# Side-chain replacements in a minibinder for an ester cyclase

The target was an ester cyclase from Bacteroidota, or possibly one domain of it: MMTTEQSKRLMQEYFQAISQDKSEATIDKYIADPELKGHIILFEASLPNYQVIPKDMIVEGNKVALRGTVEAEHKGELFGIAPTGRKVSFDLFVIYELGSNKIVNHWMQADTVALMQQIGSSPVAATAH

The starting design was a helical minibinder of 81 residues: SEKENEEELERLLDELMEKLMATEDEEERIRIVMDFAEKAKSLNQGELTAKVLREMLYMFFDDSEKGKKVLKELEEEFLKQ

The predicted pose of the binder on its target:
């Protein structure tokens, strides 16, 4: 069972590493959860080099609760919508479960409404979000 | 025609997103996705449809084991097109 300090260190290293590189090698170094791996790979294709910016992080034992913001540019097809080139920013909440120095499970909620409003609007009509 | 099928898929995707955002009920969301999939079967757009179903799984069904099972089965069916 990972301690609070081990979990905090792992997540800090993870966010620093993944912000620089979402290669298979980096993903496999920090993540054992196949659903999280699939999530990252799929959304990297639509939102290349997307950033998860931590706002609050609560750590107890092997559990980490994150409140963050995702920032990216819409440069690939997403939800059937052709790339708009727009910058997007939306809130994210994740609970991570850690083990053996890797993320082994997660639960995630994203502000899907905000994301869809930003990629579904024309650049000229952005004020109507 | 292929162009007509692409336009119809776009319409169905807009409808799908609108309906999914209008409810938080798990069973209703599953019915909405199944209705979309039935309408999309004849459009021969399987690769894009499967990708969108995977995106919906991550965004709307992350906490639903029943929903995940349904969407993964539908995704597999569309990948065979």
């Amino acid at each position: 069972m990972m301690t609070t300090e081990q979990s905090k260190r792992l997540m800090q290293e993870y966010f620093q590493a993944i912000s620089q590189d979402k290669s298979e090698a980096t993903i496999d170094k920090y993540i054992a959860d196949p659903e999280l791996k699939g999530h990252i790979i799929l959304f990297e294709a639509s939102l290349p080099n997307y950033q998860v910016i931590p706002k609050d992080m609560i750590v107890e034992g092997n559990k980490v609760a994150l409140r963050g913001t995702v920032e990216a540019e819409h440069k690939g097809e997403l939800f059937g919508i052709a790339p708009t080139g727009r910058k997007v920013s939306f809130d994210l909440f994740v609970i991570y479960e850690l083990g053996s120095n890797k993320i082994v499970n997660h639960w995630m909620q994203a502000d899907t409404v905000a994301l869809m409003q930003q990629i579904g609007s024309s650049p000229v009509a952005a004020t109507a979000h | 025609s292929e162009k007509e099928n692409e336009e119809e898929l776009e319409r169905l995707l807009d409808e799908l997103m609108e309906k999914l955002m209008a409810t938080e009920d798990e069973e209703e969301r599953i019915r909405i996705v199944m209705d979309f999939a039935e309408k999309a079967k004849s459009l021969n757009q399987g690769e894009l449809t499967a990708k969108v179903l995977r995106e919906m799984l991550y965004m709307f069904f992350d906490d639903s084991e029943k929903g995940k099972k349904v969407l993964k089965e539908l995704e597999e069916e569309f990948l065979k097109q």

The site ran from a target helix carrying E35, H39, L42, F43 and S46, across a loop spanning E77 to G80, to a strand and helix carrying M108, T112 and M116. The binder met it mainly with helix 3, while helices 1 and 4 and a short loop added contacts.

Everything said here about structures and binding comes from computed predictions, not measurements. Each mutant was made from the best design so far, called the parent, and compared with it.

1. M56I replaced a helix 3 methionine that rested against the target's F79. One would expect this mutant to bind far more tightly than the starting design, and it became the parent. Isoleucine touched the same ring, and the binder's M21 picked up a contact with target P123. A stiffer, branched side chain may fit F79 while giving up less freedom of motion.

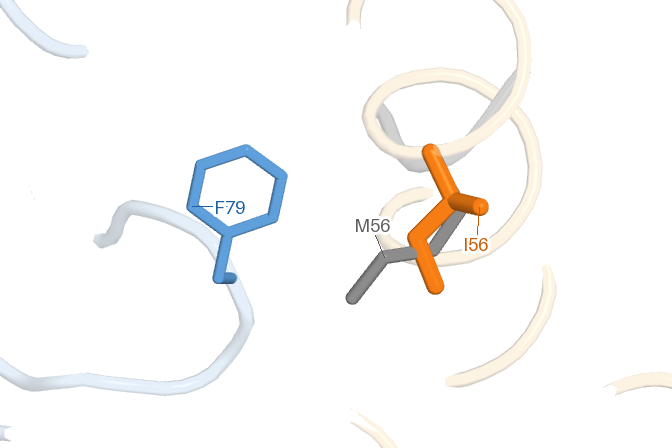
M56I beside target F79, with the old side chain in gray, the new one in orange and the target in blue. The close-ups each come from a single predicted structure, whose polar contacts are dashed; a bond that most other predictions lack is treated as absent in the text.

2. L48R changed a helix 3 leucine that lay against the target's E77. The predicted call was better, and the arginine was carried forward. It formed a salt bridge with E77 and a hydrogen bond to the backbone of target G80. A positive charge probably suited this acidic neighbor better than plain hydrocarbon did.

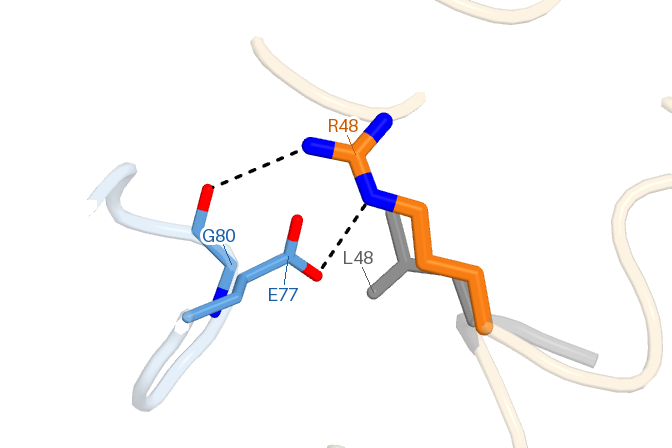
L48R with target residues E77 and G80.

3. K51L, M59L and D62V came together. On the target, the lysine had touched L42 and hydrogen-bonded to S46 and the E77 backbone, the methionine had nestled among F43, F79, A110 and T112, and the loop aspartate had bonded to H106 and the M108 backbone. Against the parent, the prediction came out far worse. No reliable binding arrangement emerged. Stripping out polar groups may have contributed, but the blame could not be assigned to one replacement.

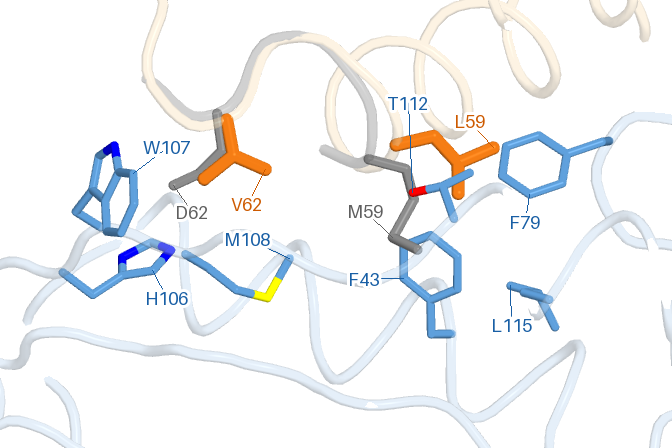
M59L and D62V laid onto the parent's pose, near target F43, F79, H106 and M108.

4. M17T altered a helix 1 methionine that spanned the target's F79 and M116. One would expect weaker binding than the parent's, so methionine stayed. Threonine kept the contact with M116 but was probably too short to reach F79 as well.

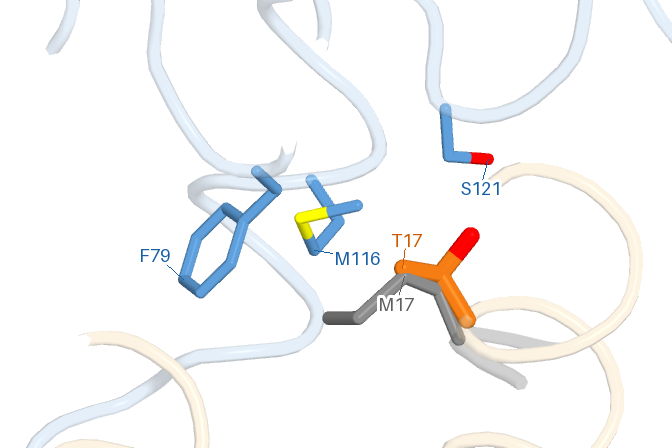
M17T with target residues F79, M116 and S121.

5. M59L, alone this time, replaced the helix 3 methionine lying among target F43, F79, A110 and T112. The computed call was worse. Leucine lost A110, although its backbone hydrogen-bonded to T112, and the binder's D63 let go of target W107. The forked side chain may have fitted this space less comfortably than a flexible, unbranched one.

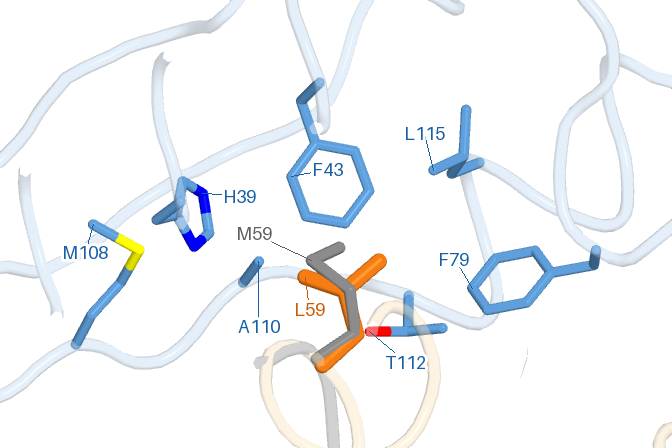
M59L among target residues including F43, F79, A110 and T112.

6. F60Y added a hydroxyl to a helix 3 ring that leaned on the target's T112. Set beside the parent, the mutant was predicted to be worse. Tyrosine kept the contact and even hydrogen-bonded to T112, so the contacts did not explain the decline.

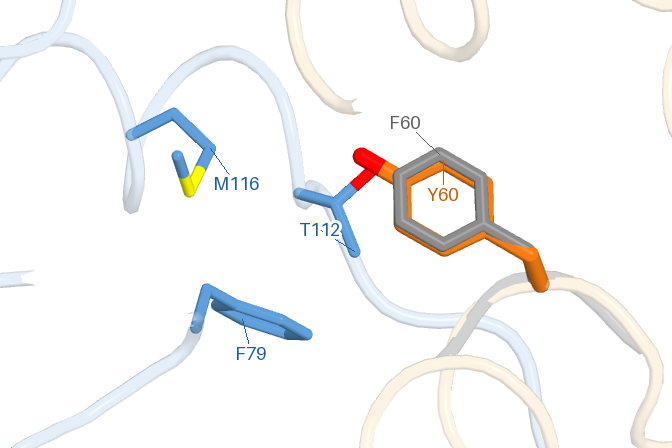
F60Y with target residues F79, T112 and M116.

7. R48Y exchanged the arginine that paired with target E77 and bonded to the G80 backbone. One would expect this mutant to bind far more weakly than the parent. It could not be placed on the target with confidence. Tyrosine has no positive charge to offer E77, and its broad ring may also have been awkward beside the loop.

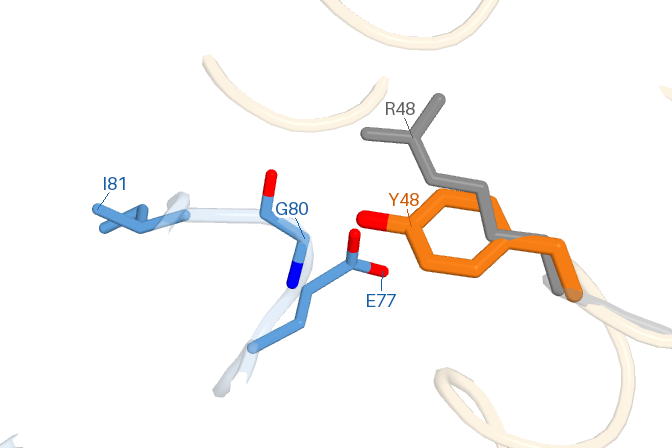
R48Y laid onto the parent's pose, with target E77, G80 and I81.

8. V52F enlarged a helix 3 valine that sat against the target's F79. The modelled call was far worse. Phenylalanine touched target E77 and G80 as well as F79, but the binder's R48, K51 and E55 lost contacts with target G80, S46 and F43, respectively. Despite some gains elsewhere, the extra bulk seems to have disturbed its neighbors' fit.

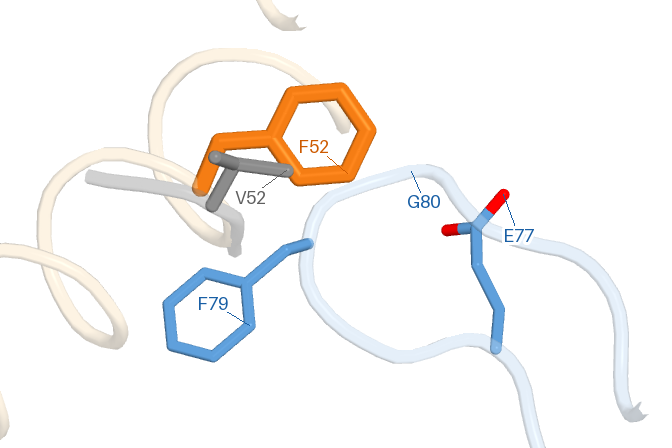
V52F with target residues E77, F79 and G80.

9. Y58K, M59G and D63L changed the end of helix 3 and the following loop. The tyrosine had covered target G38, H39, L42 and F43, the methionine had reached target F43, F79, A110 and T112, and the aspartate had hydrogen-bonded to target W107. Relative to the parent, the prediction was far worse. There was no dependable model of the complex, perhaps because so much adjacent packing went at once.

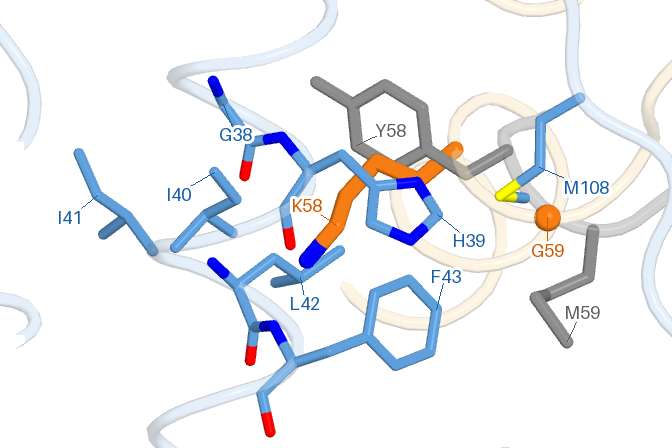
Y58K and M59G laid onto the parent's pose, near target G38, H39, L42 and F43.

10. Y58Q replaced only that tyrosine, which had also hydrogen-bonded to the backbone of target H39. One would expect much weaker binding than the parent's. Glutamine bonded to H39 and still touched target F43, but no longer met G38 or L42. A flexible amide was probably a poor substitute for a flat ring against this helix.

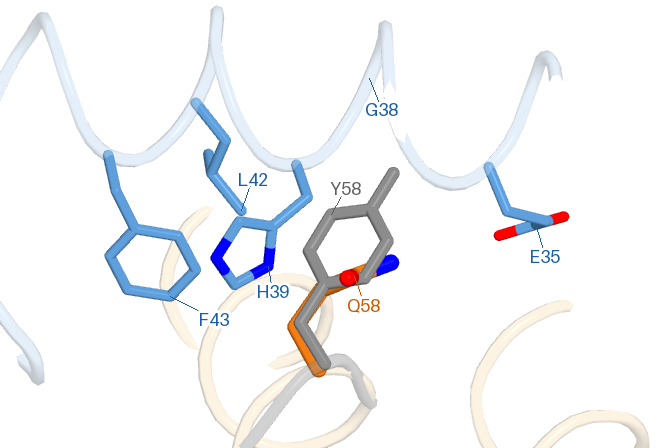
Y58Q with target residues E35, G38, H39, L42 and F43.

11. Y58H put a smaller ring in place of the same tyrosine on target G38, H39, L42 and F43. The predicted call was about the same, and the parent kept its tyrosine. Like glutamine, histidine touched only H39 and F43, yet it fared much better. That suggests an aromatic face mattered more than the breadth of the contact.

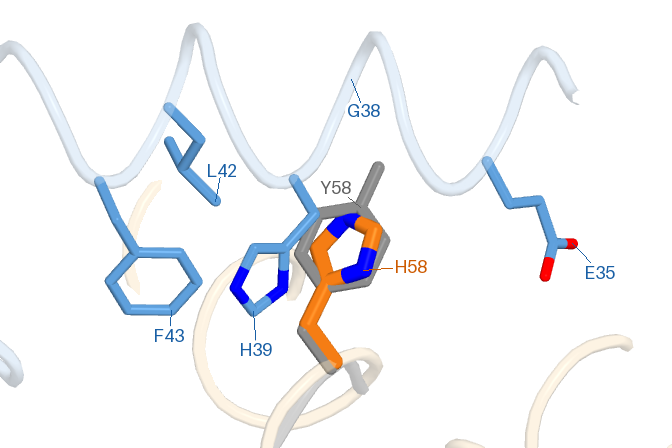
Y58H with target residues E35, G38, H39, L42 and F43.

12. R48K, I56M and M59G changed the arginine at target E77 and G80, the isoleucine on target F79, and the methionine among target F43, F79, A110 and T112. Against the parent, the computed result was far worse. Lysine kept the salt bridge, M56 touched F79 and the glycine backbone bonded to T112, but the binder shifted and lost hydrogen bonds to target S46, W107 and M108. Undoing M56I plausibly contributed, given the first mutant.

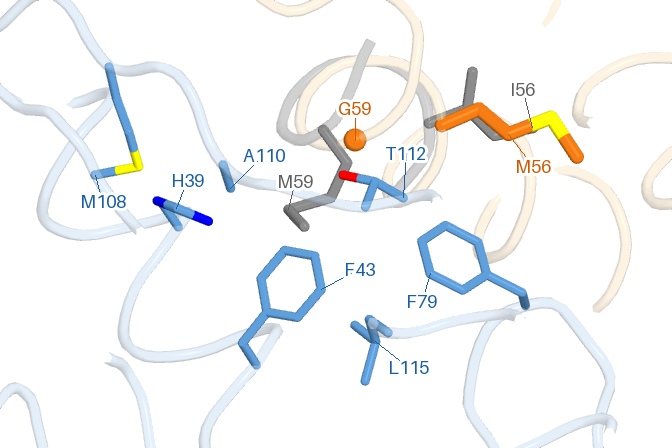
M59G and I56M near target residues including F43, F79, A110 and T112.

13. E55Q, Y58G and D62N were combined. The helix 3 glutamate had lain against target L42, F43, L78 and F79 and bonded to the F79 backbone, the tyrosine had covered the target helix around H39, and the aspartate had held target H106 and M108. One would expect this mutant to bind more weakly than the parent. Q55 added hydrogen bonds to target S46 and the E77 backbone, but G58 only grazed the target and N62 lost H106. The new bonds may have partly offset the missing ring, since the drop was smaller than with Y58Q.

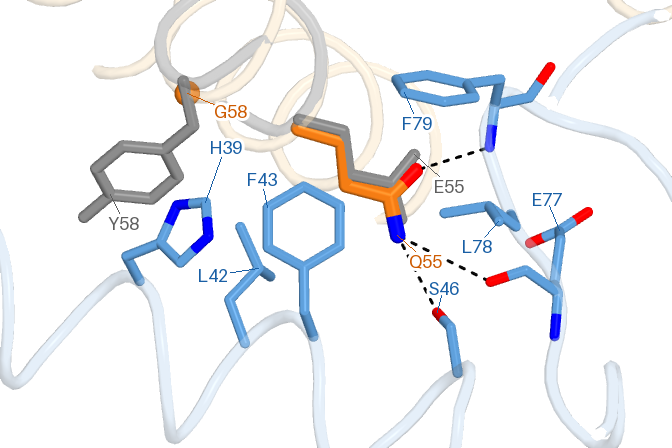
E55Q and Y58G near target residues including H39, F43, S46, E77 and F79.

14. E10Q neutralized a helix 1 glutamate that had no lasting contact with the target. The modelled call was better, and this mutant became the parent. Glutamine hydrogen-bonded to the backbone of target G80, while the binder's R48 gave up its bond there. The binder's Y58 also reached the target's E35 backbone, and its F60 reached target F79. An amide can donate a hydrogen bond where a carboxylate cannot, which likely helped.

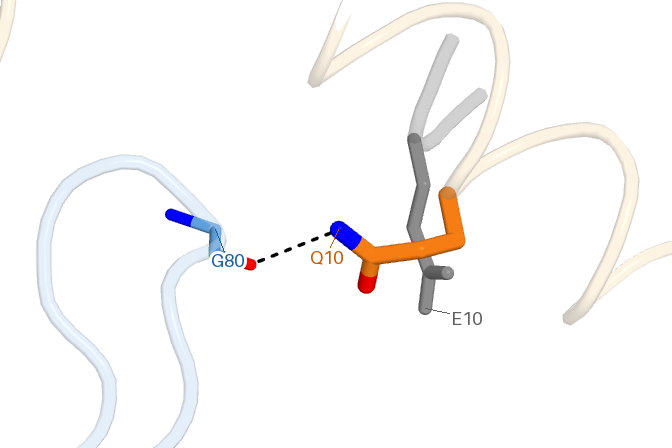
E10Q with target residue G80.

15. I56M returned methionine to the place where isoleucine pressed on target F79. Compared with the new parent, it was predicted to be far worse. Methionine only brushed F79, and the binder's E55 and Y58 lost their packing against target F43 and G38, respectively. This mirrored the first mutant and suggested that isoleucine helped seat the surrounding helix.

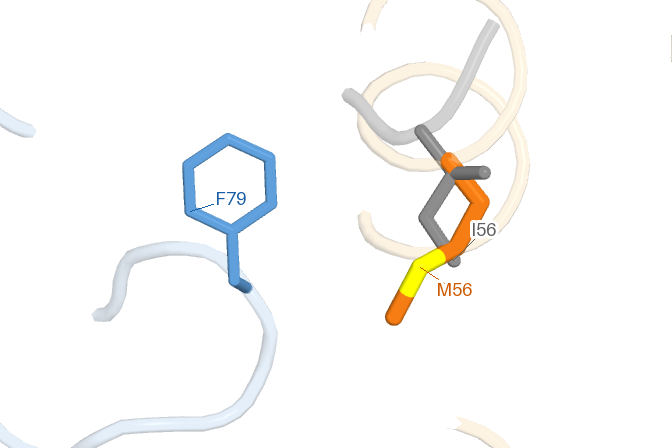
I56M with target residue F79.

16. K51R, E55K and F60Y all fell in helix 3. The lysine had bonded to the target's E77 backbone, the glutamate had sat among target L42, F43, L78 and F79, and the phenylalanine had touched target F79 and T112. One would expect far weaker binding than the parent's. The prediction gave no trustworthy placement. Reversing a charge in the middle of the interface was a plausible cause, though it was not tested alone and F60Y had already been unfavorable.

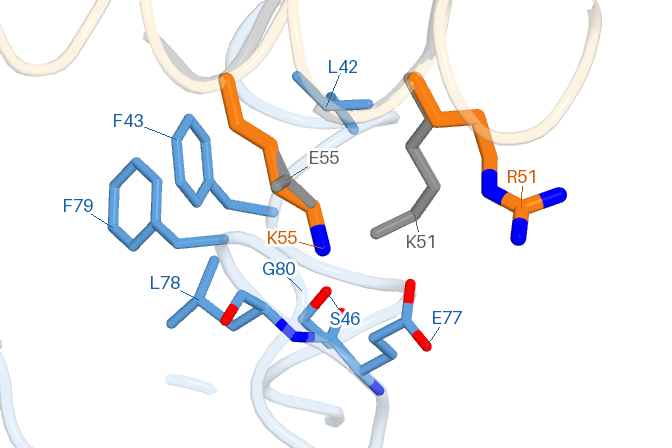
E55K and K51R laid onto the parent's pose, near target L42, S46, E77 and F79.

17. R48M swapped the arginine salt-bridged to target E77 for a long, neutral side chain. The computed call was far worse. Methionine touched E77 without pairing with it, while the binder's R54 lost a salt bridge to target E35 and its F60 left target F79. Together with the leucine and tyrosine results, this pointed to a need for positive charge here.

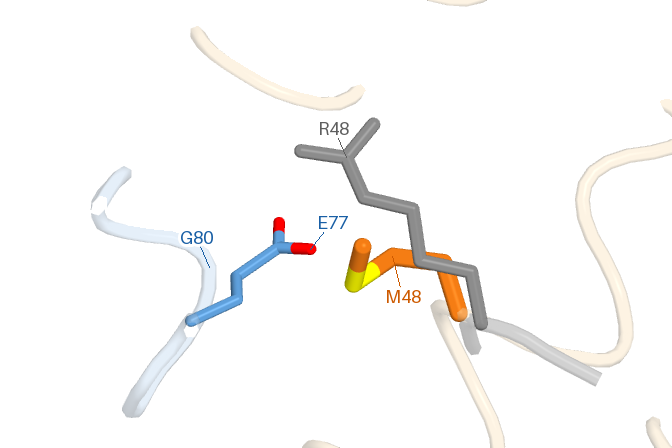
R48M with target residues E77 and G80.

18. E55Q, L57R and M59G changed the glutamate among target L42, F43, L78 and F79, a helix 3 leucine with no consistent target contact, and the methionine against target F43, F79, A110 and T112. Against the parent, the prediction was better, and all three were kept. Q55 added hydrogen bonds to target S46 and the E77 backbone, and R57 formed a salt bridge with target E35 as the binder's R54 lost its own. G59 retained only a backbone bond to T112. The polar gains may have outweighed the lost packing, but no replacement could be credited individually.

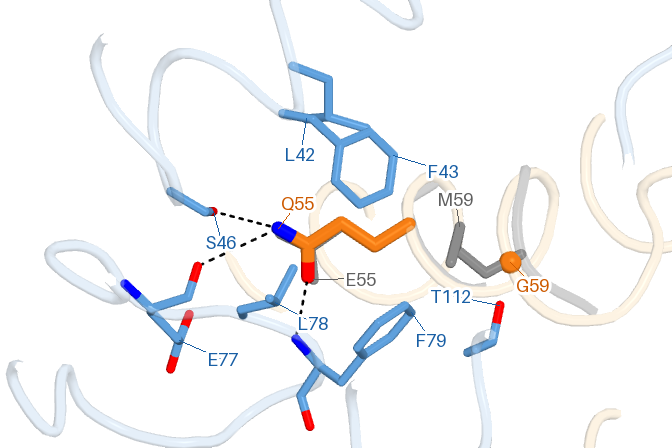
E55Q and M59G near target residues including S46, E77, F79 and T112.

That last mutant was the best design overall and was predicted to bind far better than the start. It carried E10Q, L48R, E55Q, M56I, L57R and M59G: SEKENEEELQRLLDELMEKLMATEDEEERIRIVMDFAEKAKSLNQGERTAKVLRQIRYGFFDDSEKGKKVLKELEEEFLKQ

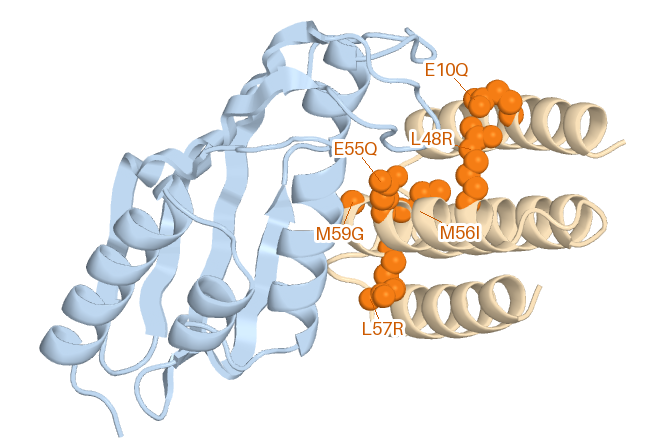
The final complex, with the target in pale blue, the binder in pale orange and the side chains that differ from the start as orange spheres.

For this target, the predictions favored close hydrophobic packing around its F79. On the binder, that meant isoleucine over methionine at 56, valine over a bulky ring at 52, and the reach of methionine at 17. They also favored an aromatic ring at binder position 58 against target H39 and F43, with tyrosine and histidine about equal, and phenylalanine over tyrosine at 60.

Around that core, they favored well-matched polar groups: arginine at binder position 48 for target E77, and glutamine at 10 for the target's G80 backbone. Glutamine at 55, arginine at 57 and glycine at 59 were favored only as a set, since Q55 and G59 also appeared in poorer combinations. The single replacements they most strongly disfavored were an uncharged residue at 48, phenylalanine at 52, methionine at 56 and glutamine at 58, with smaller penalties for threonine at 17, leucine at 59 and tyrosine at 60.